# Side chains at the interface between a nanobody and a beta-barrel protein

A phenylalanine sits on a strand just beyond a glycine-rich turn, offering its ring to a binder. It belongs to our target, an outer membrane beta-barrel protein from Alcanivoracaceae, whose sequence here may cover only one domain. The structures are all modeled, so read every effect on binding as a prediction rather than a measurement.

Target sequence: MNKKTLISLLALGLTGPAWATEGHSQMGGFFGLKAGQMMVDAVDDGIGMDFDDSTNIGFYTGYVGESGLGFEIEYTQPTSKAGTGVPSVDYELTTIAAYGTFRSDGNVYLKGKAGLLREEVKVSGPGGSFSDRDSGLSVGAGLGFMLGRSRLEVEFTIIESDVNYLSVGFIF

Starting nanobody: QVQLVESGGGLVQPRGSLRLSCAASGFTVKDYMMSWYRQAPGKEREMVSTIASGDGSTNYSDSVKGRFTISRDNAKNTVYLHMNSLKPEDTAVYYCNAFKLGYNPWGQGTQVTVSS

Predicted structure:
Amino acid sequence: MNKKTLISLLALGLTGPAWATEGHSQMGGFFGLKAGQMMVDAVDDGIGMDFDDSTNIGFYTGYVGESGLGFEIEYTQPTSKAGTGVPSVDYELTTIAAYGTFRSDGNVYLKGKAGLLREEVKVSGPGGSFSDRDSGLSVGAGLGFMLGRSRLEVEFTIIESDVNYLSVGFIF
Amino acid sequence: QVQLVESGGGLVQPRGSLRLSCAASGFTVKDYMMSWYRQAPGKEREMVSTIASGDGSTNYSDSVKGRFTISRDNAKNTVYLHMNSLKPEDTAVYYCNAFKLGYNPWGQGTQVTVSS
Repeated sequence: MNKKTLISLLALGLTGPAWATEGHSQMGGFFGLKAGQMMVDAVDDGIGMDFDDSTNIGFYTGYVGESGLGFEIEYTQPTSKAGTGVPSVDYELTTIAAYGTFRSDGNVYLKGKAGLLREEVKVSGPGGSFSDRDSGLSVGAGLGFMLGRSRLEVEFTIIESDVNYLSVGFIF
Repeated sequence: QVQLVESGGGLVQPRGSLRLSCAASGFTVKDYMMSWYRQAPGKEREMVSTIASGDGSTNYSDSVKGRFTISRDNAKNTVYLHMNSLKPEDTAVYYCNAFKLGYNPWGQGTQVTVSS
């Protein structure tokens, strides 16, 4: 691939009009930032604990195909430690995920996603901090709004059975 | 019904050894980050040692590194804390904990007393 061809391909990927119009205007590669709340629900079997929510920020990038089917990779990290219900014991939840996605057509559109998520939980307190990792299936749904050449997405993601992420994403 | 039952505490002389056990029922210890905490009178409960879910990677607080060893027996669904070179400052109630987001059960604790 020569220089002119490579530059042309990059320019096609960055052209704005395809991103700003109705229908399959979402088609193509994208990059977005997101922020929201990881909500940890205690299991009520007599031994669950009240975990504080965690504010998580991150990014996601991927591709939307002609049919609205696509793929995205998402990374989130906490902005601060959050409480576990045990005094002086806090947690930090970091996630990375790969999703298959669907976005409907329109200036207001539906979004669905399902995929694999890896989480890392760092637990901190007197005596030190320790991490644990887990992986599993994750699903989510949301609404998207076309804002000229940009998009706003509001999503609810099941991170795992007891952790949900309510987020707002901005795609440039 | 989830239970964590600690045992093996007692009175021991300085530089002595004890092995604490945490027998779990109602869940599989391999699936949780299992931890030992301790609480001395008038102090906050502090983390002592952890063993990670799955692969069983271990970690220790600075105050116990080189003296304490955490281990897990998946067949018996039990976690151990082998305490060596015990000091009077190790005197505390020792608690077993299982951790997963949304699920953080605790045992009743077992007293360890190190007397001169």

Numbering runs sequentially along each chain, without an antibody scheme. The binder's CDR2 loop meets that ring, target Phe130, and nearby Asp132, while CDR3 covers a largely hydrophobic patch around target Phe51 and Val121. Every replacement is in the binder, and each mutant is built on and compared with the running best.

## Tyrosine 103 to arginine

Q: Does replacing tyrosine 103 with arginine weaken or strengthen the predicted association with the target?

A: It does neither. In CDR3, Tyr103 lies against target Val43, Asp45 and Ile47 and hydrogen bonds to Asp45. Arginine keeps only Val43, so the contacts do not explain the tie. Tyrosine stays.

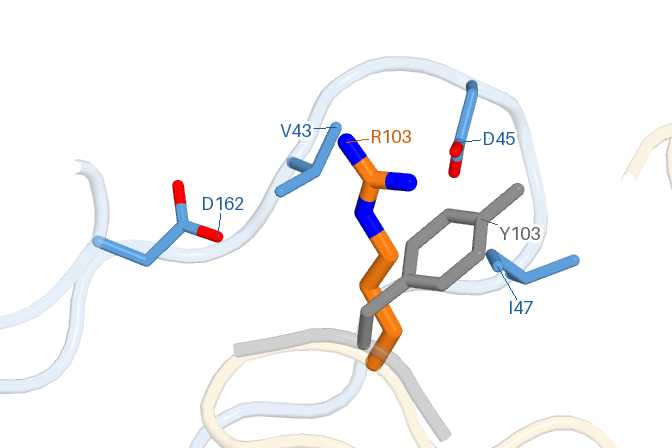
Tyrosine 103 to arginine near target Val43, Asp45 and Ile47, with the old side chain gray, the new one orange and target residues blue. Dashes in these pictures mark polar contacts in a single prediction; the discussion ignores those that don't recur across predictions.

## Leucine 101 to asparagine

Q: Would changing leucine 101 to asparagine hurt the binder's grip?

A: Yes, predicted binding weakens greatly. This CDR3 leucine nestles among target Phe51, Tyr91, Leu93, Val121 and Val163. Asparagine trades them for a hydrogen bond to target Glu119, probably poor compensation for nonpolar burial. The hydrogen bonds from binder Gly102 to target Val43 and binder Tyr103 to target Asp45 also disappear. Leucine stays.

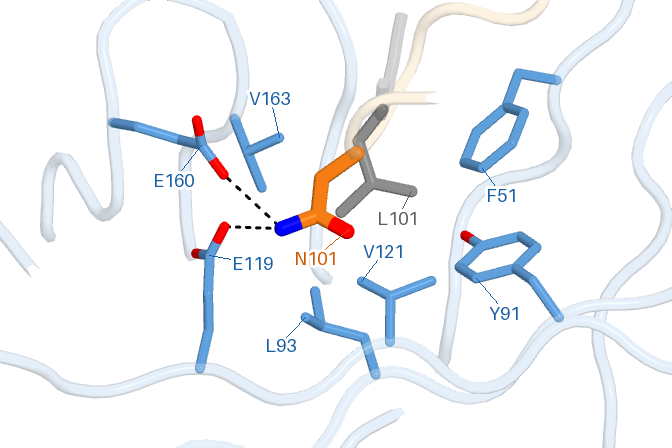
Leucine 101 to asparagine among target Phe51, Tyr91, Glu119 and Val121.

## Threonine 50 to serine

Q: Is threonine 50 to serine worth making?

A: Probably, yes: a gain in binding is predicted. Both CDR2 side chains touch target Phe130, but serine lacks a methyl group. Binder Met33 now reaches that ring too, and binder Met47 meets target Gly125, although binder Tyr103 loses target Ile47. The smaller residue may let the surfaces settle closer. This mutant becomes the running best.

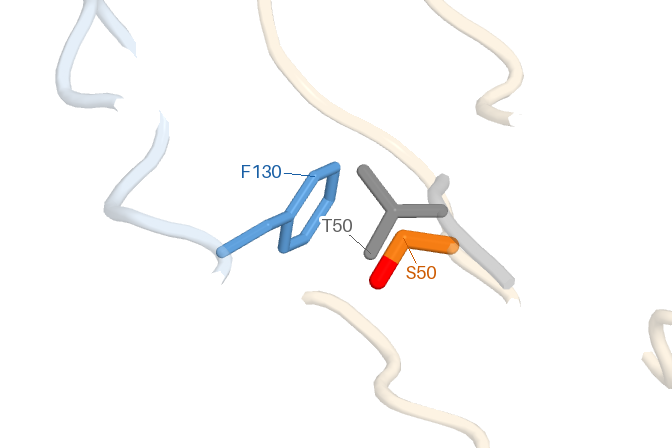
Threonine 50 to serine beside target Phe130.

## Serine 50 to isoleucine

Q: Does serine 50 to isoleucine sacrifice binding strength?

A: Yes, predicted strength falls. Isoleucine still touches target Phe130, and a hydrophobic side chain might seem ideal beside a ring. Yet serine outperforms both threonine and isoleucine, suggesting little room for a branched residue. Serine stays.

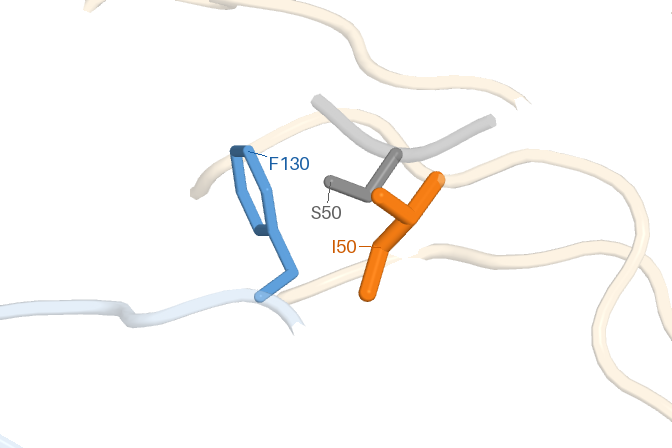
Serine 50 to isoleucine beside target Phe130.

## Phenylalanine 99 to tyrosine and glycine 102 to alanine

Q: Do phenylalanine 99 to tyrosine and glycine 102 to alanine together weaken or strengthen the association?

A: They weaken it in the model. Within CDR3, Tyr99 keeps phenylalanine's contacts with target Phe51, Val121 and Val123. Ala102 touches target Asp162 but lacks glycine's backbone hydrogen bond to target Val43, and binder Leu101 loses target Val121. This mutant alone cannot apportion the blame, and neither replacement is kept.

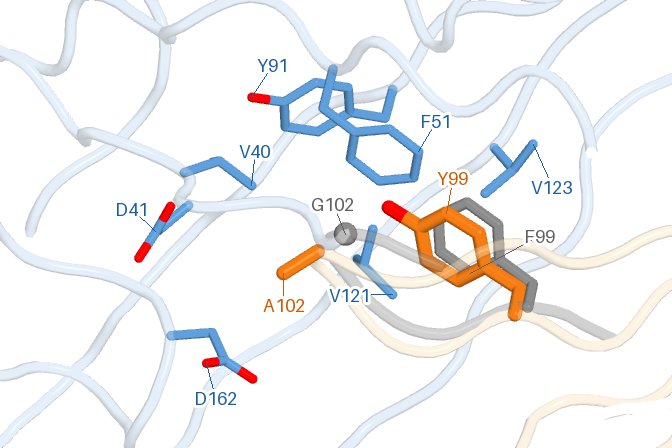
Phenylalanine 99 to tyrosine and glycine 102 to alanine near target Phe51, Val121, Val123 and Asp162.

## Leucine 101 to asparagine, with serine at 50

Q: Would leucine 101 to asparagine hurt the grip now that position 50 is serine?

A: Yes, binding is expected to weaken. Asparagine again abandons the hydrophobic cluster for a hydrogen bond to target Glu119. Even a new salt bridge between binder Lys100 and target Asp134 apparently cannot make up for the lost packing. Leucine stays.

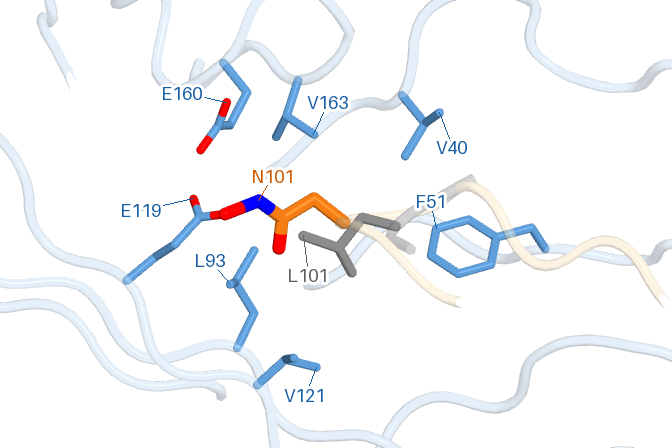
Leucine 101 to asparagine near target Phe51, Leu93, Glu119 and Val163.

## Alanine 52 to proline

Q: How about alanine 52 to proline: is it worthwhile?

A: Not for binding, where little change is expected. This CDR2 alanine only grazes target Asp132, and proline merely brushes Ser131 and Asp132. A compact residue at the rim seems to have little to gain or lose. Alanine stays.

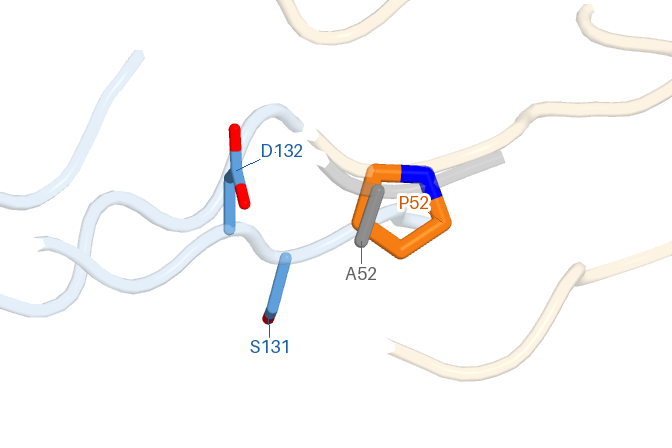
Alanine 52 to proline near target Ser131 and Asp132.

## Asparagine 59 to lysine

Q: Does asparagine 59 to lysine cost binding strength?

A: No, predicted strength is about preserved. Either CDR2 residue rests against target Phe130. Lysine's hydrocarbon stem may substitute for asparagine's contact, while its charge gains no salt bridge. Asparagine stays.

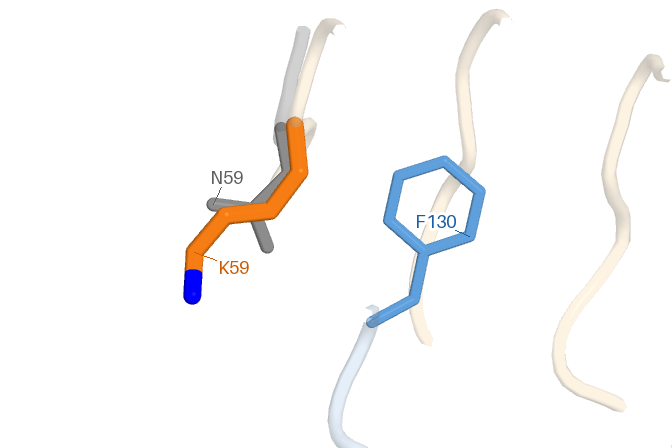
Asparagine 59 to lysine beside target Phe130.

## Glycine 102 to arginine

Q: Does glycine 102 to arginine loosen or tighten the association?

A: It is predicted to loosen it. The backbone hydrogen bond to target Val43 survives, and arginine adds contact with target Asp162, though no salt bridge. The contacts do not explain the decline; perhaps this stretch of CDR3 needs glycine's backbone freedom. Glycine stays.

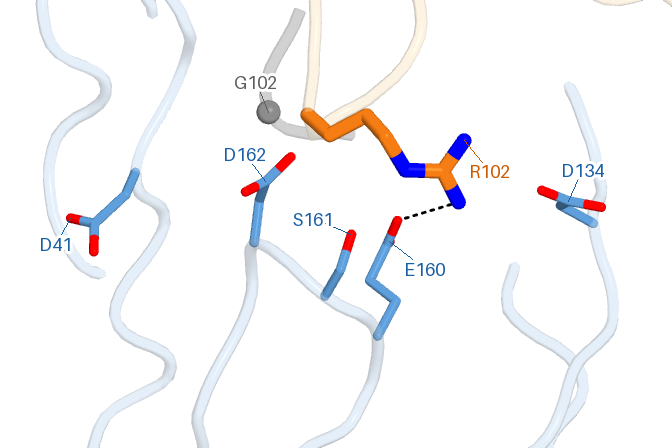
Glycine 102 to arginine near target Asp41, Glu160 and Asp162, with the old binder laid onto the new pose.

## Alanine 52 to valine and glycine 102 to glutamine

Q: Would alanine 52 to valine with glycine 102 to glutamine hurt the grip?

A: Yes, modeled binding weakens. Val52 makes fuller contact with target Asp132. Gln102 meets target Asp41 and Asp162 but gives up the backbone hydrogen bond to Val43. Every mutant so far without Gly102 has fared worse, which makes glutamine suspect without clearing valine. Neither is kept.

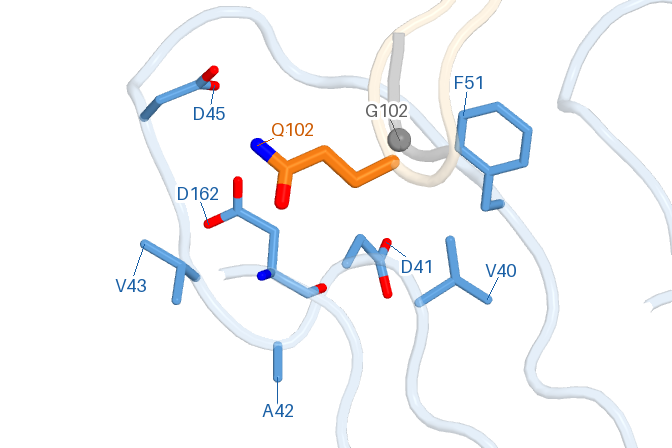
Glycine 102 to glutamine near target Asp41, Val43 and Asp162.

## Serine 53 to tyrosine

Q: Is serine 53 to tyrosine worth adopting?

A: Probably not; binding is predicted to fall. This CDR2 serine hydrogen bonds to target Asp132 through both backbone and side chain. Tyrosine keeps the backbone bond, spreads across target Asp132, Arg133 and Asp134, and hydrogen bonds to Asp134. Binder Leu101 also reaches target Glu160. Serine's short link to Asp132 may be worth more than all this added contact, and serine stays.

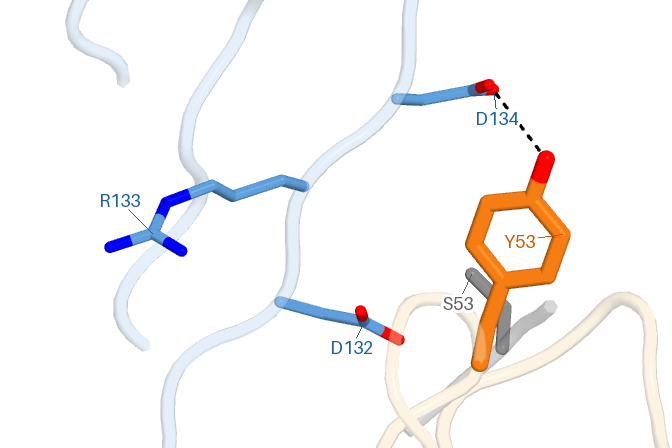
Serine 53 to tyrosine beside target Asp132, Arg133 and Asp134.

## Phenylalanine 99 to tyrosine

Q: Does phenylalanine 99 to tyrosine, on its own, sacrifice strength?

A: Yes, the model predicts a loss. The ring still meets target Phe51, Val121 and Val123, but its added hydroxyl gains no hydrogen bond to the target. Placing an unpaired polar group in hydrophobic surroundings is a plausible cost, and may have contributed when this replacement came with Ala102. Phenylalanine stays.

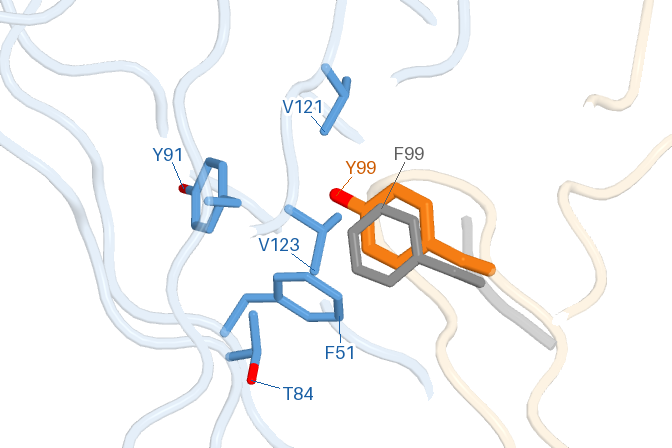
Phenylalanine 99 to tyrosine among target Phe51, Val121 and Val123.

## Serine 53 to alanine and asparagine 59 to arginine

Q: Do serine 53 to alanine and asparagine 59 to arginine weaken or strengthen the association?

A: Together they are predicted to weaken it. Ala53 keeps the backbone bond to target Asp132 but has no hydroxyl for the side-chain bond. Arg59 touches target Phe130 as asparagine does. Since lysine is tolerated at 59, the missing hydroxyl is the likelier cause, though it is not isolated here. Neither is kept.

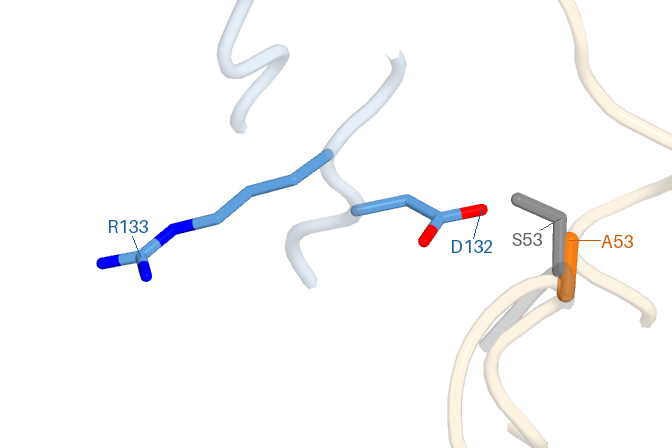
Serine 53 to alanine beside target Asp132 and Arg133.

## Alanine 52 to tyrosine and serine 53 to tyrosine

Q: Would changing both alanine 52 and serine 53 to tyrosine hurt the grip?

A: Yes, predicted binding drops sharply. The model cannot place this mutant reliably, so its contacts are unknown. Tyr53 is already unfavorable alone, and adjacent large rings may crowd the strand around target Asp132, where alanine and serine fit. Neither is kept.

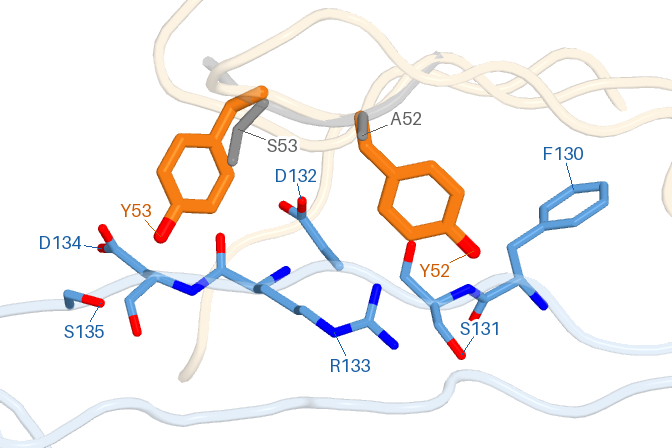
Alanine 52 to tyrosine and serine 53 to tyrosine near target Phe130, Asp132 and Asp134, with the mutant laid onto the earlier design's pose.

## Methionine 33 to leucine and leucine 101 to proline

Q: Are methionine 33 to leucine and leucine 101 to proline worth making together?

A: Probably, yes, as binding is predicted to improve. In CDR1, Leu33 keeps target Phe130 and Asp132, loses Val123 and Ser131, and adds a backbone hydrogen bond to Asp132. Pro101 only skims target Phe51, Val121, Val163 and their neighbors, while binder Phe99 gains target Thr84 and Tyr91.

Unlike asparagine, proline keeps position 101 nonpolar, and it may stiffen CDR3 usefully. Neither replacement can take the credit alone. Both enter the running best.

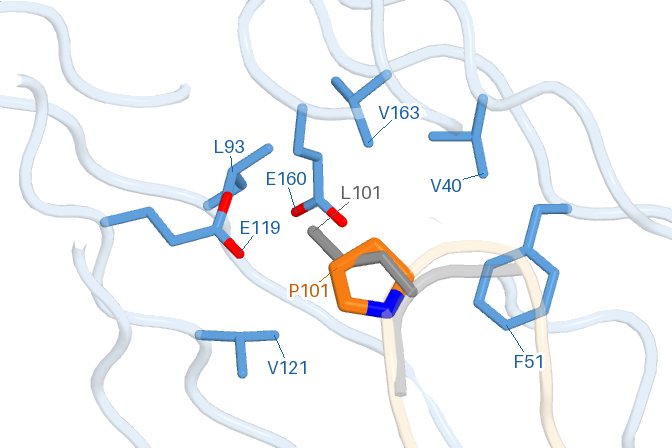
Leucine 101 to proline near target Phe51, Val121 and Val163.

## Phenylalanine 99 to tyrosine and proline 101 to asparagine

Q: Do phenylalanine 99 to tyrosine and proline 101 to asparagine sacrifice strength?

A: Yes, computed strength declines. Tyr99 holds target Phe51 and Val121 but loses Thr84, Tyr91 and Val123. Asn101 hydrogen bonds to target Asp134, Glu160 and the Asp162 backbone, while binder Gly102 loses its bond to target Val43. Both incoming residues are unfavorable alone in earlier designs, so both may contribute. Neither is kept.

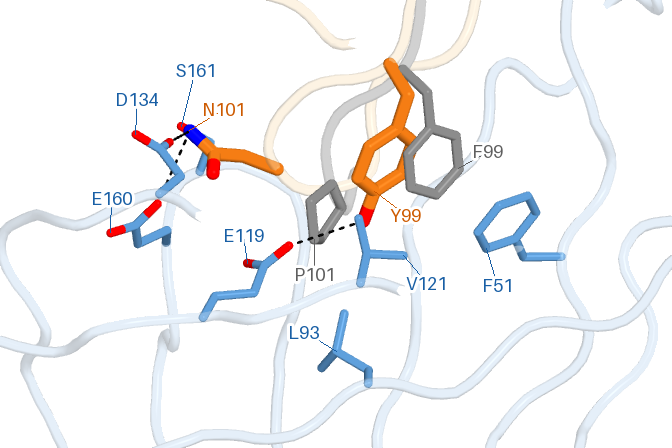
Proline 101 to asparagine and phenylalanine 99 to tyrosine near target Phe51, Val121, Asp134 and Glu160, with the old binder laid onto the new pose.

## Asparagine 104 to phenylalanine

Q: Does asparagine 104 to phenylalanine weaken or strengthen the association?

A: It strengthens it in the model. In the running best, this CDR3 asparagine touches only target Phe51. Phenylalanine also reaches Met49, Thr84, Val86 and Val89, a mostly nonpolar loop surface that likely suits a ring better than an amide. Binder Pro101 settles against target Val163, although binder Leu33 loses target Phe130 and binder Phe99 loses target Thr84 and Tyr91. The replacement is kept.

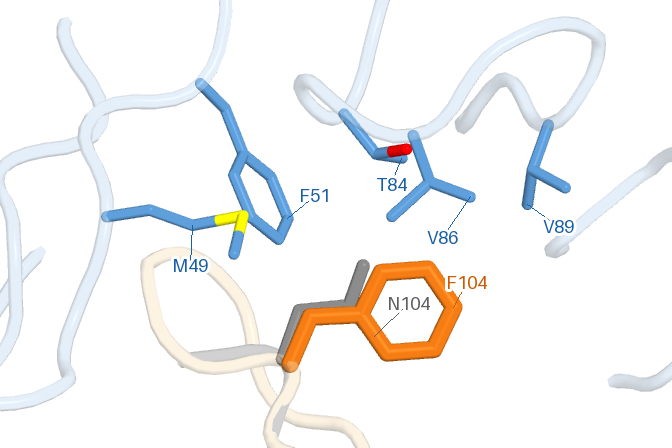
Asparagine 104 to phenylalanine among target Met49, Phe51, Thr84, Val86 and Val89.

## The resulting design

The best design overall carries methionine 33 to leucine, threonine 50 to serine, leucine 101 to proline and asparagine 104 to phenylalanine. It is predicted to bind far better than the starting nanobody, with a confidently modeled interface.

Final nanobody: QVQLVESGGGLVQPRGSLRLSCAASGFTVKDYLMSWYRQAPGKEREMVSSIASGDGSTNYSDSVKGRFTISRDNAKNTVYLHMNSLKPEDTAVYYCNAFKPGYFPWGQGTQVTVSS

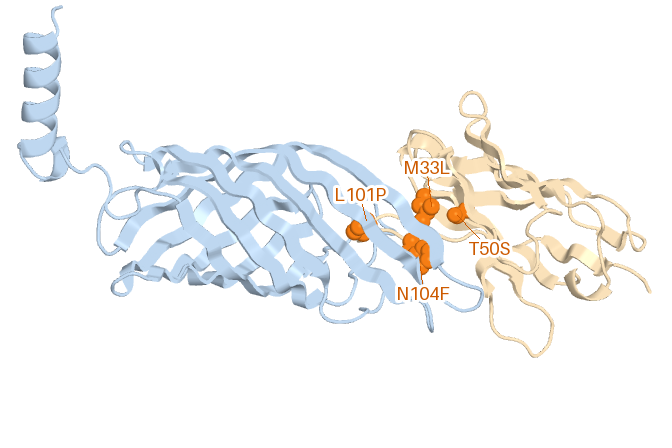
The whole final complex, with the target pale blue, the binder pale orange and side chains that differ from the start as orange spheres.

## What this target wants

Around target Phe51, the predictions favor a hydrophobic CDR3: phenylalanine at binder positions 99 and 104, and a nonpolar residue at 101. Proline there is supported only together with Leu33. They also favor Gly102, whose backbone bonds to target Val43 and Met49 in the final model.

Along the strand bearing target Phe130 and Asp132, they favor small binder residues: serine at 50 beside the ring, alanine or proline at 52, and serine at 53 to hydrogen bond with the aspartate. Framework Met47, unchanged throughout, cradles the turn at target Pro126. Binder positions 59 and 103 look more forgiving, tolerating lysine and arginine respectively.

The predictions argue against tyrosine at binder position 99, asparagine at 101, a side chain at 102, and bulk at 50 or 53. On this surface, they generally favor matching size and polarity over simply adding contacts.